# An antibody Fv against HspQ: a tour of the interface

The surface this antibody covers on the bacterial heat shock protein HspQ is mostly loops, with several strands and part of a helix. One loop mixes charged and hydrophobic side chains, another is rich in proline, and a nearby strand presents tyrosines.

Target sequence: MIDQIAPPDIVETKFSIGDVVRHRIFDFRGVVFDIDPVFANSEEWYQSIPEPVRPAKDQPFYHLFAENAESSYIAYVSQQNLLPDHQQGPINHPGIDAVFEGWDGDQYQLKRLMRQ

Starting Fv: VH: QVQLVESGGGVVRPGRSLRLSCAASGFTFSSYAMNWVRQAPGKGLEWVAYINSSGSRKYYRDSVKGRFTISRDDSKNTLYLQMNSLRTEDTAVYYCARAPQVTFTSQPITMKEEVWGLGTTVTVSS VL: DIVMTQSPLSLSVTPGEPASISCRSSQSPYSGDGLLIVDWYLQKPGHSPQLLIYLNTKRASGVPDRFSGSGSGTEYTLKISRVEAEDVGVYYCMQISEETRTFGQGTKLEIK

Co-folded model of the target and the binder:
Amino acid sequence: MIDQIAPPDIVETKFSIGDVVRHRIFDFRGVVFDIDPVFANSEEWYQSIPEPVRPAKDQPFYHLFAENAESSYIAYVSQQNLLPDHQQGPINHPGIDAVFEGWDGDQYQLKRLMRQ
Amino acid sequence: QVQLVESGGGVVRPGRSLRLSCAASGFTFSSYAMNWVRQAPGKGLEWVAYINSSGSRKYYRDSVKGRFTISRDDSKNTLYLQMNSLRTEDTAVYYCARAPQVTFTSQPITMKEEVWGLGTTVTVSS
Amino acid sequence: DIVMTQSPLSLSVTPGEPASISCRSSQSPYSGDGLLIVDWYLQKPGHSPQLLIYLNTKRASGVPDRFSGSGSGTEYTLKISRVEAEDVGVYYCMQISEETRTFGQGTKLEIK
Repeated sequence: MIDQIAPPDIVETKFSIGDVVRHRIFDFRGVVFDIDPVFANSEEWYQSIPEPVRPAKDQPFYHLFAENAESSYIAYVSQQNLLPDHQQGPINHPGIDAVFEGWDGDQYQLKRLMRQ
Repeated sequence: QVQLVESGGGVVRPGRSLRLSCAASGFTFSSYAMNWVRQAPGKGLEWVAYINSSGSRKYYRDSVKGRFTISRDDSKNTLYLQMNSLRTEDTAVYYCARAPQVTFTSQPITMKEEVWGLGTTVTVSS
Repeated sequence: DIVMTQSPLSLSVTPGEPASISCRSSQSPYSGDGLLIVDWYLQKPGHSPQLLIYLNTKRASGVPDRFSGSGSGTEYTLKISRVEAEDVGVYYCMQISEETRTFGQGTKLEIK
């Protein structure tokens, strides 16, 4: 223990950009395109989440290009509420082509310009 | 008007099969998960089966696993319950119900309400 | 399997008086302060069930504000602040889990 000020630890995340996931309770899927290490939306939005599904803030939250059978949208979902879903195939969302090269059978690959 | 209409009930002997249908109208059927729920005469409600909107996930109560199959045909706006190896304990009114739909956008979360059919009666007697 | 235990199983209420129905789940919440997902239904005599409350506290469309839901841990409650004659029927709680949905036994509400 030599550091007097430790650098911030990298937050361990269950999912990576390009992963296909689903909500554990509700009927929708998405591909991860951005990750917040902890909750980073407004308090007003947080309080709009119904209490039974309102997650803890001190976990990763994922930005998803999300779909259900009716629509395509951007979702913001906590780690505790996500499960892997790559085995159910790719996502149909118009935002994917702006960010990803394509689906490799398991996950989406970022365009080289988007890798940072 | 949102409407669900069940059909295909009847009187059968134990060990036989029935197929229930649920015709949907007034909404985009392919966008919703669906449930079957039953109620034996003079008894409470009992969940039977669930199917998500794509049909990729199906869940059943333990007492019907392996005997009942939920399915959907979105081109016909119809939900099905195939009931094989029927038992006297399966005697009930069977309801179909449209599951509520929740979306998690960066905007306020929205919810679409649940809808129920009127039921169809299945009687299994020797 | 999850069991939802309702109480009381029957109650008789004078119009204008409050009523309270509880459900206890055999399943603990995922986290210590977490909530289970519980919906409430009314089945009026001779009718199909209708949703009253979803996601523990949200009133379904057209449900009067005299109906409210609450709860935490394994205990969930439906309250009617002032019972009216149209409220007669059987009330059910239902817990939604990842793979199952489980109804309580029902509570018959009658008017004195």

HC and LC mark the binder's heavy and light chains, and residues without a prefix belong to HspQ. Numbering is sequential along each chain and follows no antibody scheme. No experiment stands behind the structures or binding outcomes here; all are predictions.

## CDR-L3 and CDR-H2

Once LC S97F is in the sequence, predicted affinity is lower than at the start. The serine only grazes I25, and with phenylalanine the complex cannot be modelled reliably. The ring may lack room, though no contacts confirm this. Serine stays.

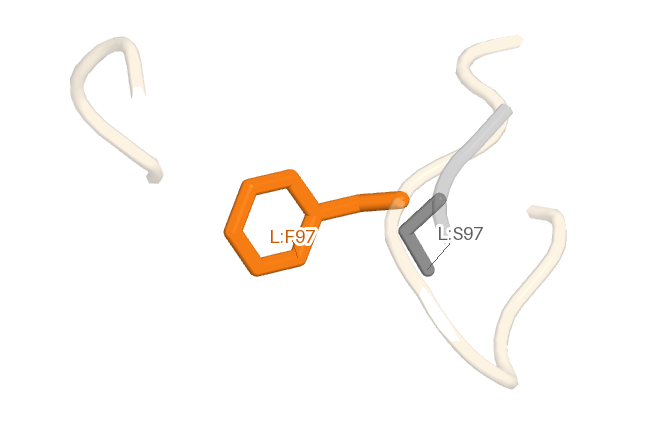
LC S97F, with the old side chain gray and the new one orange; target residues, blue in other close-ups, are too distant to appear. These views use one predicted model apiece and draw its polar contacts as dashes; the discussion ignores those that don't recur across predictions.

The binder bearing HC Y59W is expected to engage HspQ about as tightly as the starting design does. Neither ring makes a lasting target contact. The HC R57 salt bridge to D27 and the HC Q107 backbone hydrogen bond to W45 disappear at no evident cost. The substitution is not kept.

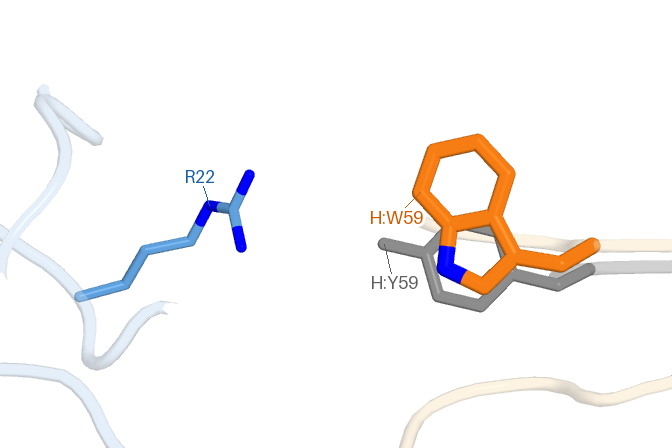
HC Y59W with target R22.

## CDR-L2 and the proline-rich loop

Carrying LC N56F, the binder is greatly improved in predicted binding. Asparagine rests against P52 alone, whereas phenylalanine spans P50, P52 and V53, a nonpolar patch that probably suits a ring better than an amide. LC P29 and LC Y30 also engage this loop, although HC F104 loses F28 and LC I37 loses V53. This becomes the best design so far.

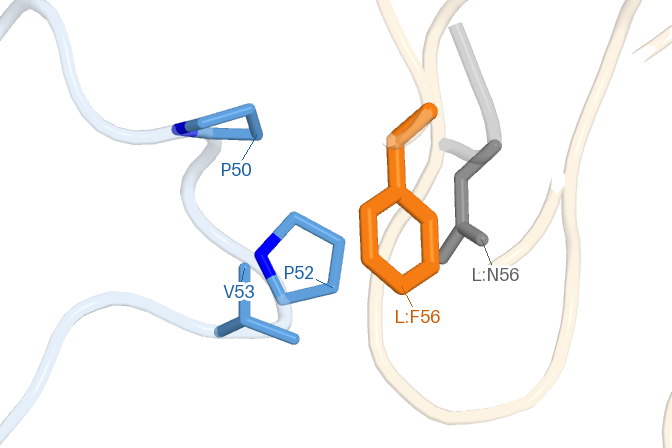
LC N56F with target P50, P52 and V53.

## CDR-H3 and the surrounding loops

For HC S53I + HC R57G + HC Q101V, the computed result is rough parity with the best design so far. HC 53 gives up its hydrogen bonds to D27. HC 57 loses a salt bridge to D85, but also sheds a positive charge close to R22. The valine extends contact from N68 to A69 and E70. Gains and losses may cancel, and the set is not kept.

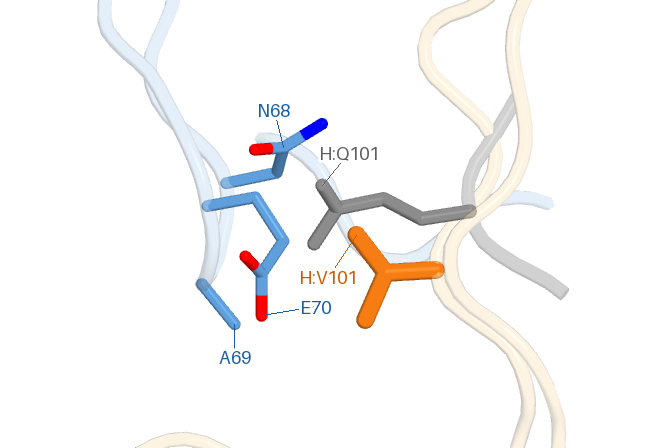
HC Q101V with target N68, A69 and E70.

Once HC S106I + LC P29Y + LC E98W are in place, predicted affinity is far lower. Beforehand, HC S106 touches the target lightly, LC P29 lies against P52, and LC E98 forms salt bridges with R22 and R24. The variant yields no trustworthy bound structure, so removing that negative charge is only one possible cause. All three are dropped.

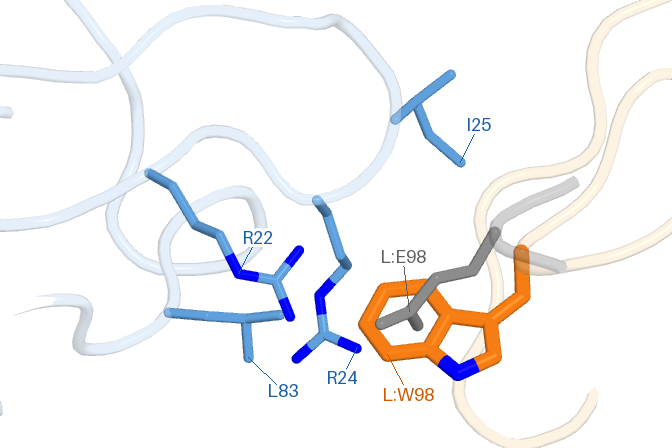
LC E98W with target R22, R24, I25 and L83.

The binder bearing HC T103W + HC T105W + LC L35W is predicted to engage less tightly than the best design so far. Each tryptophan finds new partners: HC 103 adds N68 and S71, HC 105 shifts to A75, Y76 and V77, and LC 35 adds H23, R24 and N81. However, hydrogen bonds to W45 and S48 vanish, suggesting that the combined bulk disturbs the fit against the helix. The set is discarded.

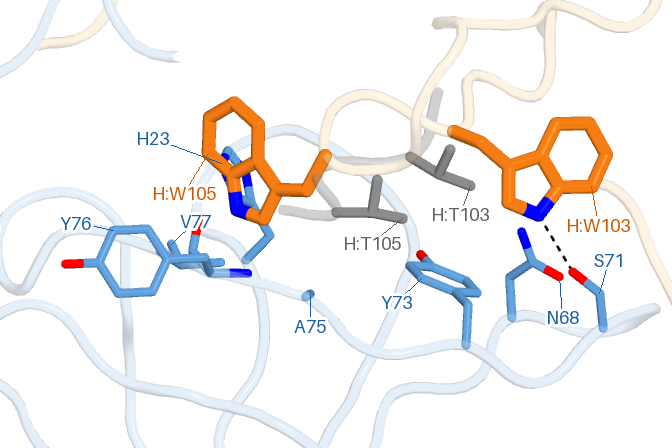
HC T103W + HC T105W with target residues including N68, S71, Y73, A75, Y76 and V77.

Carrying HC P108G, the binder is improved in modelled binding. The proline has no stable target contact, and glycine merely brushes W45. Nearby, HC S106 gains a backbone-to-backbone hydrogen bond with I74 as HC Q107 loses its bond to W45, and LC L35 picks up R24. Glycine's flexibility may let CDR-H3 settle more comfortably. The substitution is carried forward.

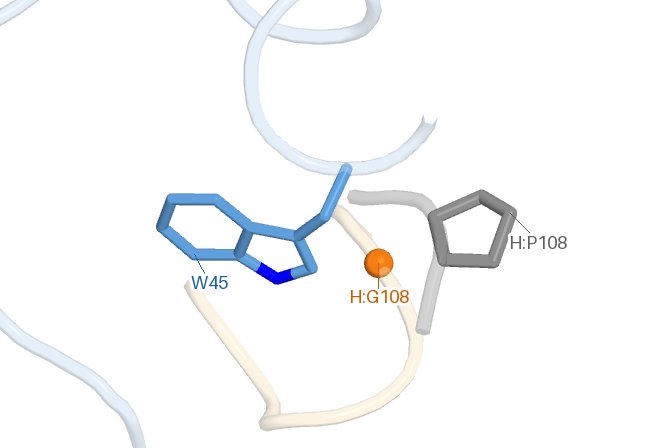
HC P108G with target W45.

## The target stretch from R22 to F28

For LC I37V, the prediction is about level with the best design so far. Valine keeps the F26 contact and adds I25, while LC L35 loses R24. Either branched hydrophobic side chain seems to serve, and isoleucine stays.

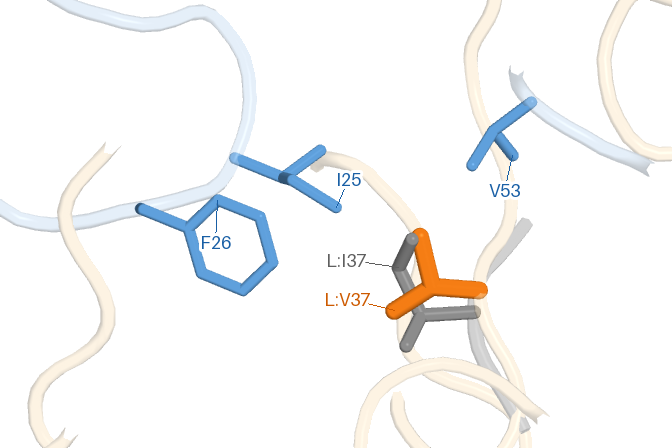
LC I37V with target I25, F26 and V53.

With HC S53H + HC R57M + LC E98L in the sequence, expected affinity is lower. Histidine preserves the hydrogen bonds to D27. Methionine still lies against R22 but cannot form arginine's salt bridge to D85. Leucine only skims I25, which the glutamate contacts, and offers R22 and R24 no opposite charge. Lost charge pairing may contribute, but no single cause is isolated. None is retained.

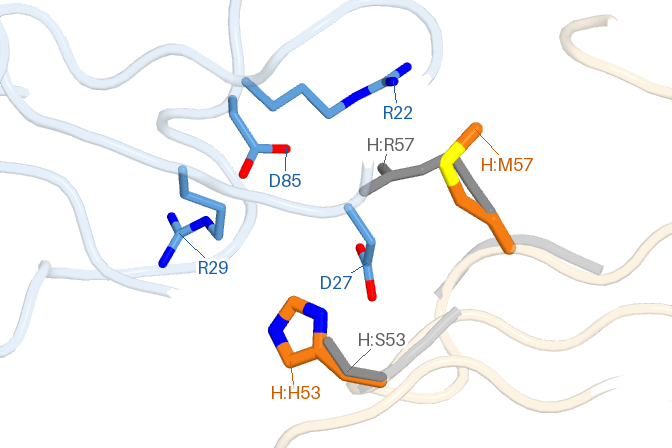
HC S53H + HC R57M with target R22, D27, R29 and D85.

The binder bearing HC A33R + HC N52Y + LC L35I is modelled as engaging less tightly than the best design so far. Where alanine simply touches D27, arginine forms a salt bridge, but also brings its charge near R22. Tyrosine adds a hydrogen bond to R22, and isoleucine keeps leucine's partners. Meanwhile HC S53 loses its hydrogen bonds to D27, so crowding or repulsion may outweigh the new bonds. The set is dropped.

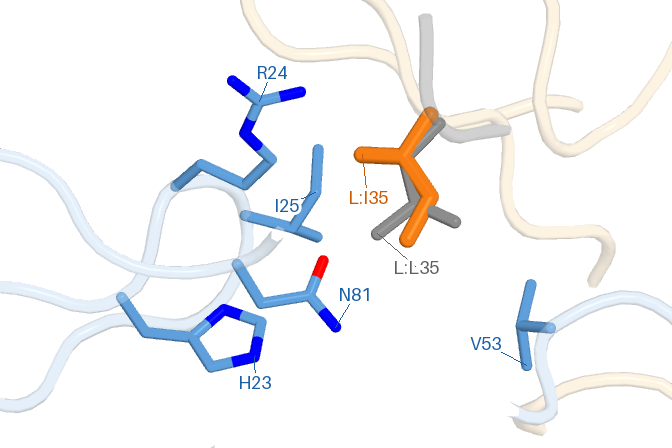
LC L35I with target H23, R24, I25, V53 and N81.

## CDR-H3 along the tyrosine-bearing strand

Carrying HC F29L + HC T103F + HC S106P, the binder is improved in predicted binding. HC 29 has no persistent target contact in either form. At HC 103, phenylalanine gives up a hydrogen bond to N68 and lies across N68, S71 and Y73. Proline, lacking a backbone NH, loses the hydrogen bond with I74, but keeps the one to N41 and nestles against I74 and Y76. Better packing plausibly explains the gain, though the credit belongs to the group. All three are carried forward.

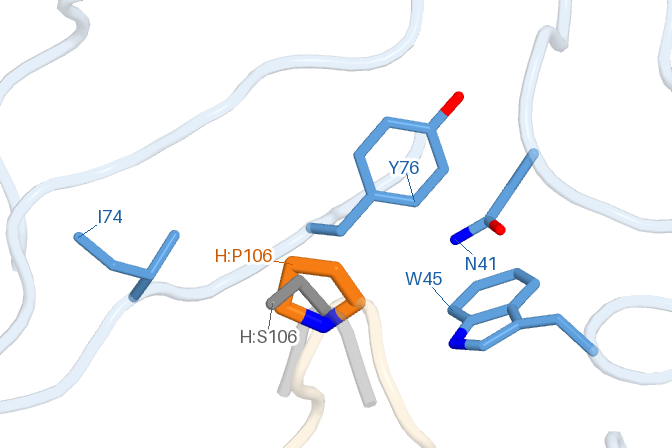
HC S106P with target N41, W45, I74 and Y76.

For HC P106V, the computed result is a loss relative to the best design so far. Valine restores the backbone hydrogen bond with I74 but gives up the packing against I74 and Y76. This single substitution suggests that proline's fit or rigidity is worth more than that bond. Proline stays.

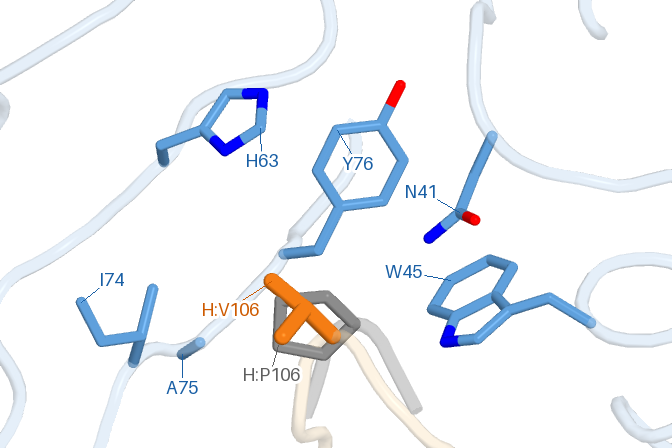
HC P106V with target residues including N41, I74 and Y76.

Once HC Y32M + HC P106Y + LC K58L are in the sequence, predicted affinity is lower. Methionine forfeits the contacts of HC Y32 with A69 and E70, including a hydrogen bond. The new tyrosine at HC 106 reaches W45 and H63 but leaves I74. Leucine still touches P50 but lacks lysine's hydrogen bond to the S48 backbone. Any of these losses could matter, and the set is not kept.

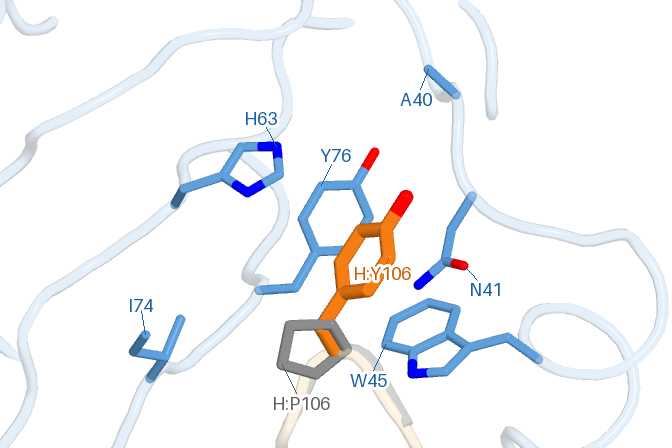
HC P106Y with target residues including N41, W45, H63, I74 and Y76.

## CDR-L1 beside I25 and F26

The binder bearing LC I37R is predicted to engage far less tightly than the best design so far. Arginine touches both I25 and F26, as the tolerated valine does, so the likely trouble is its charge and length against nonpolar side chains. Heavy-chain packing against E70, F28 and Y76 is also lost. Isoleucine stays.

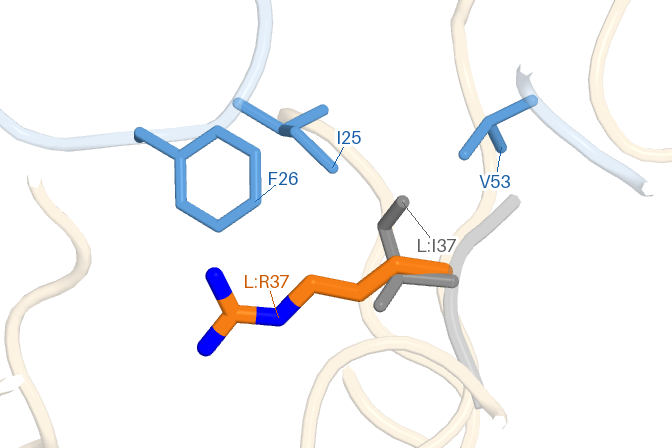
LC I37R with target I25, F26 and V53.

## The whole interface

The best design overall carries HC F29L + HC T103F + HC S106P + HC P108G + LC N56F. It is predicted to bind far better than the start, and its interface is modelled with confidence.

Final Fv: VH: QVQLVESGGGVVRPGRSLRLSCAASGFTLSSYAMNWVRQAPGKGLEWVAYINSSGSRKYYRDSVKGRFTISRDDSKNTLYLQMNSLRTEDTAVYYCARAPQVFFTPQGITMKEEVWGLGTTVTVSS VL: DIVMTQSPLSLSVTPGEPASISCRSSQSPYSGDGLLIVDWYLQKPGHSPQLLIYLFTKRASGVPDRFSGSGSGTEYTLKISRVEAEDVGVYYCMQISEETRTFGQGTKLEIK

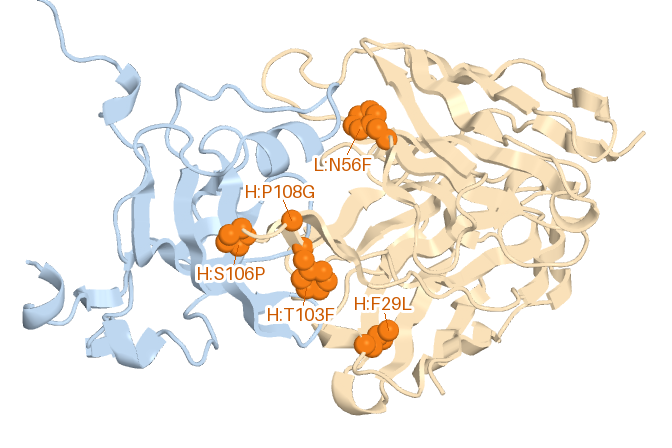
The final complex, with HspQ pale blue, the binder pale orange, and side chains that differ from the start as orange spheres.

The predictions favor nonpolar side chains fitted to HspQ's nonpolar patches. The clearest case is phenylalanine at LC 56 against P50, P52 and V53, and isoleucine or valine suits LC 37 beside F26. In CDR-H3 they favor proline at HC 106 against I74 and Y76, with glycine at HC 108. Phenylalanine at HC 103 is supported only as part of a group.

Polar partners surround this packing in the final model: HC Y32 with E70, HC S53 with D27, LC K58 with the S48 backbone, and LC E98 with R22. Keeping them is reasonable, although none is tested alone, and one group replaces HC S53 without a net cost.

The predictions disfavor arginine at LC 37, phenylalanine at LC 97, valine in place of HC P106, and several tryptophans added together. On this target, a side chain's new contacts must be weighed against those it displaces elsewhere.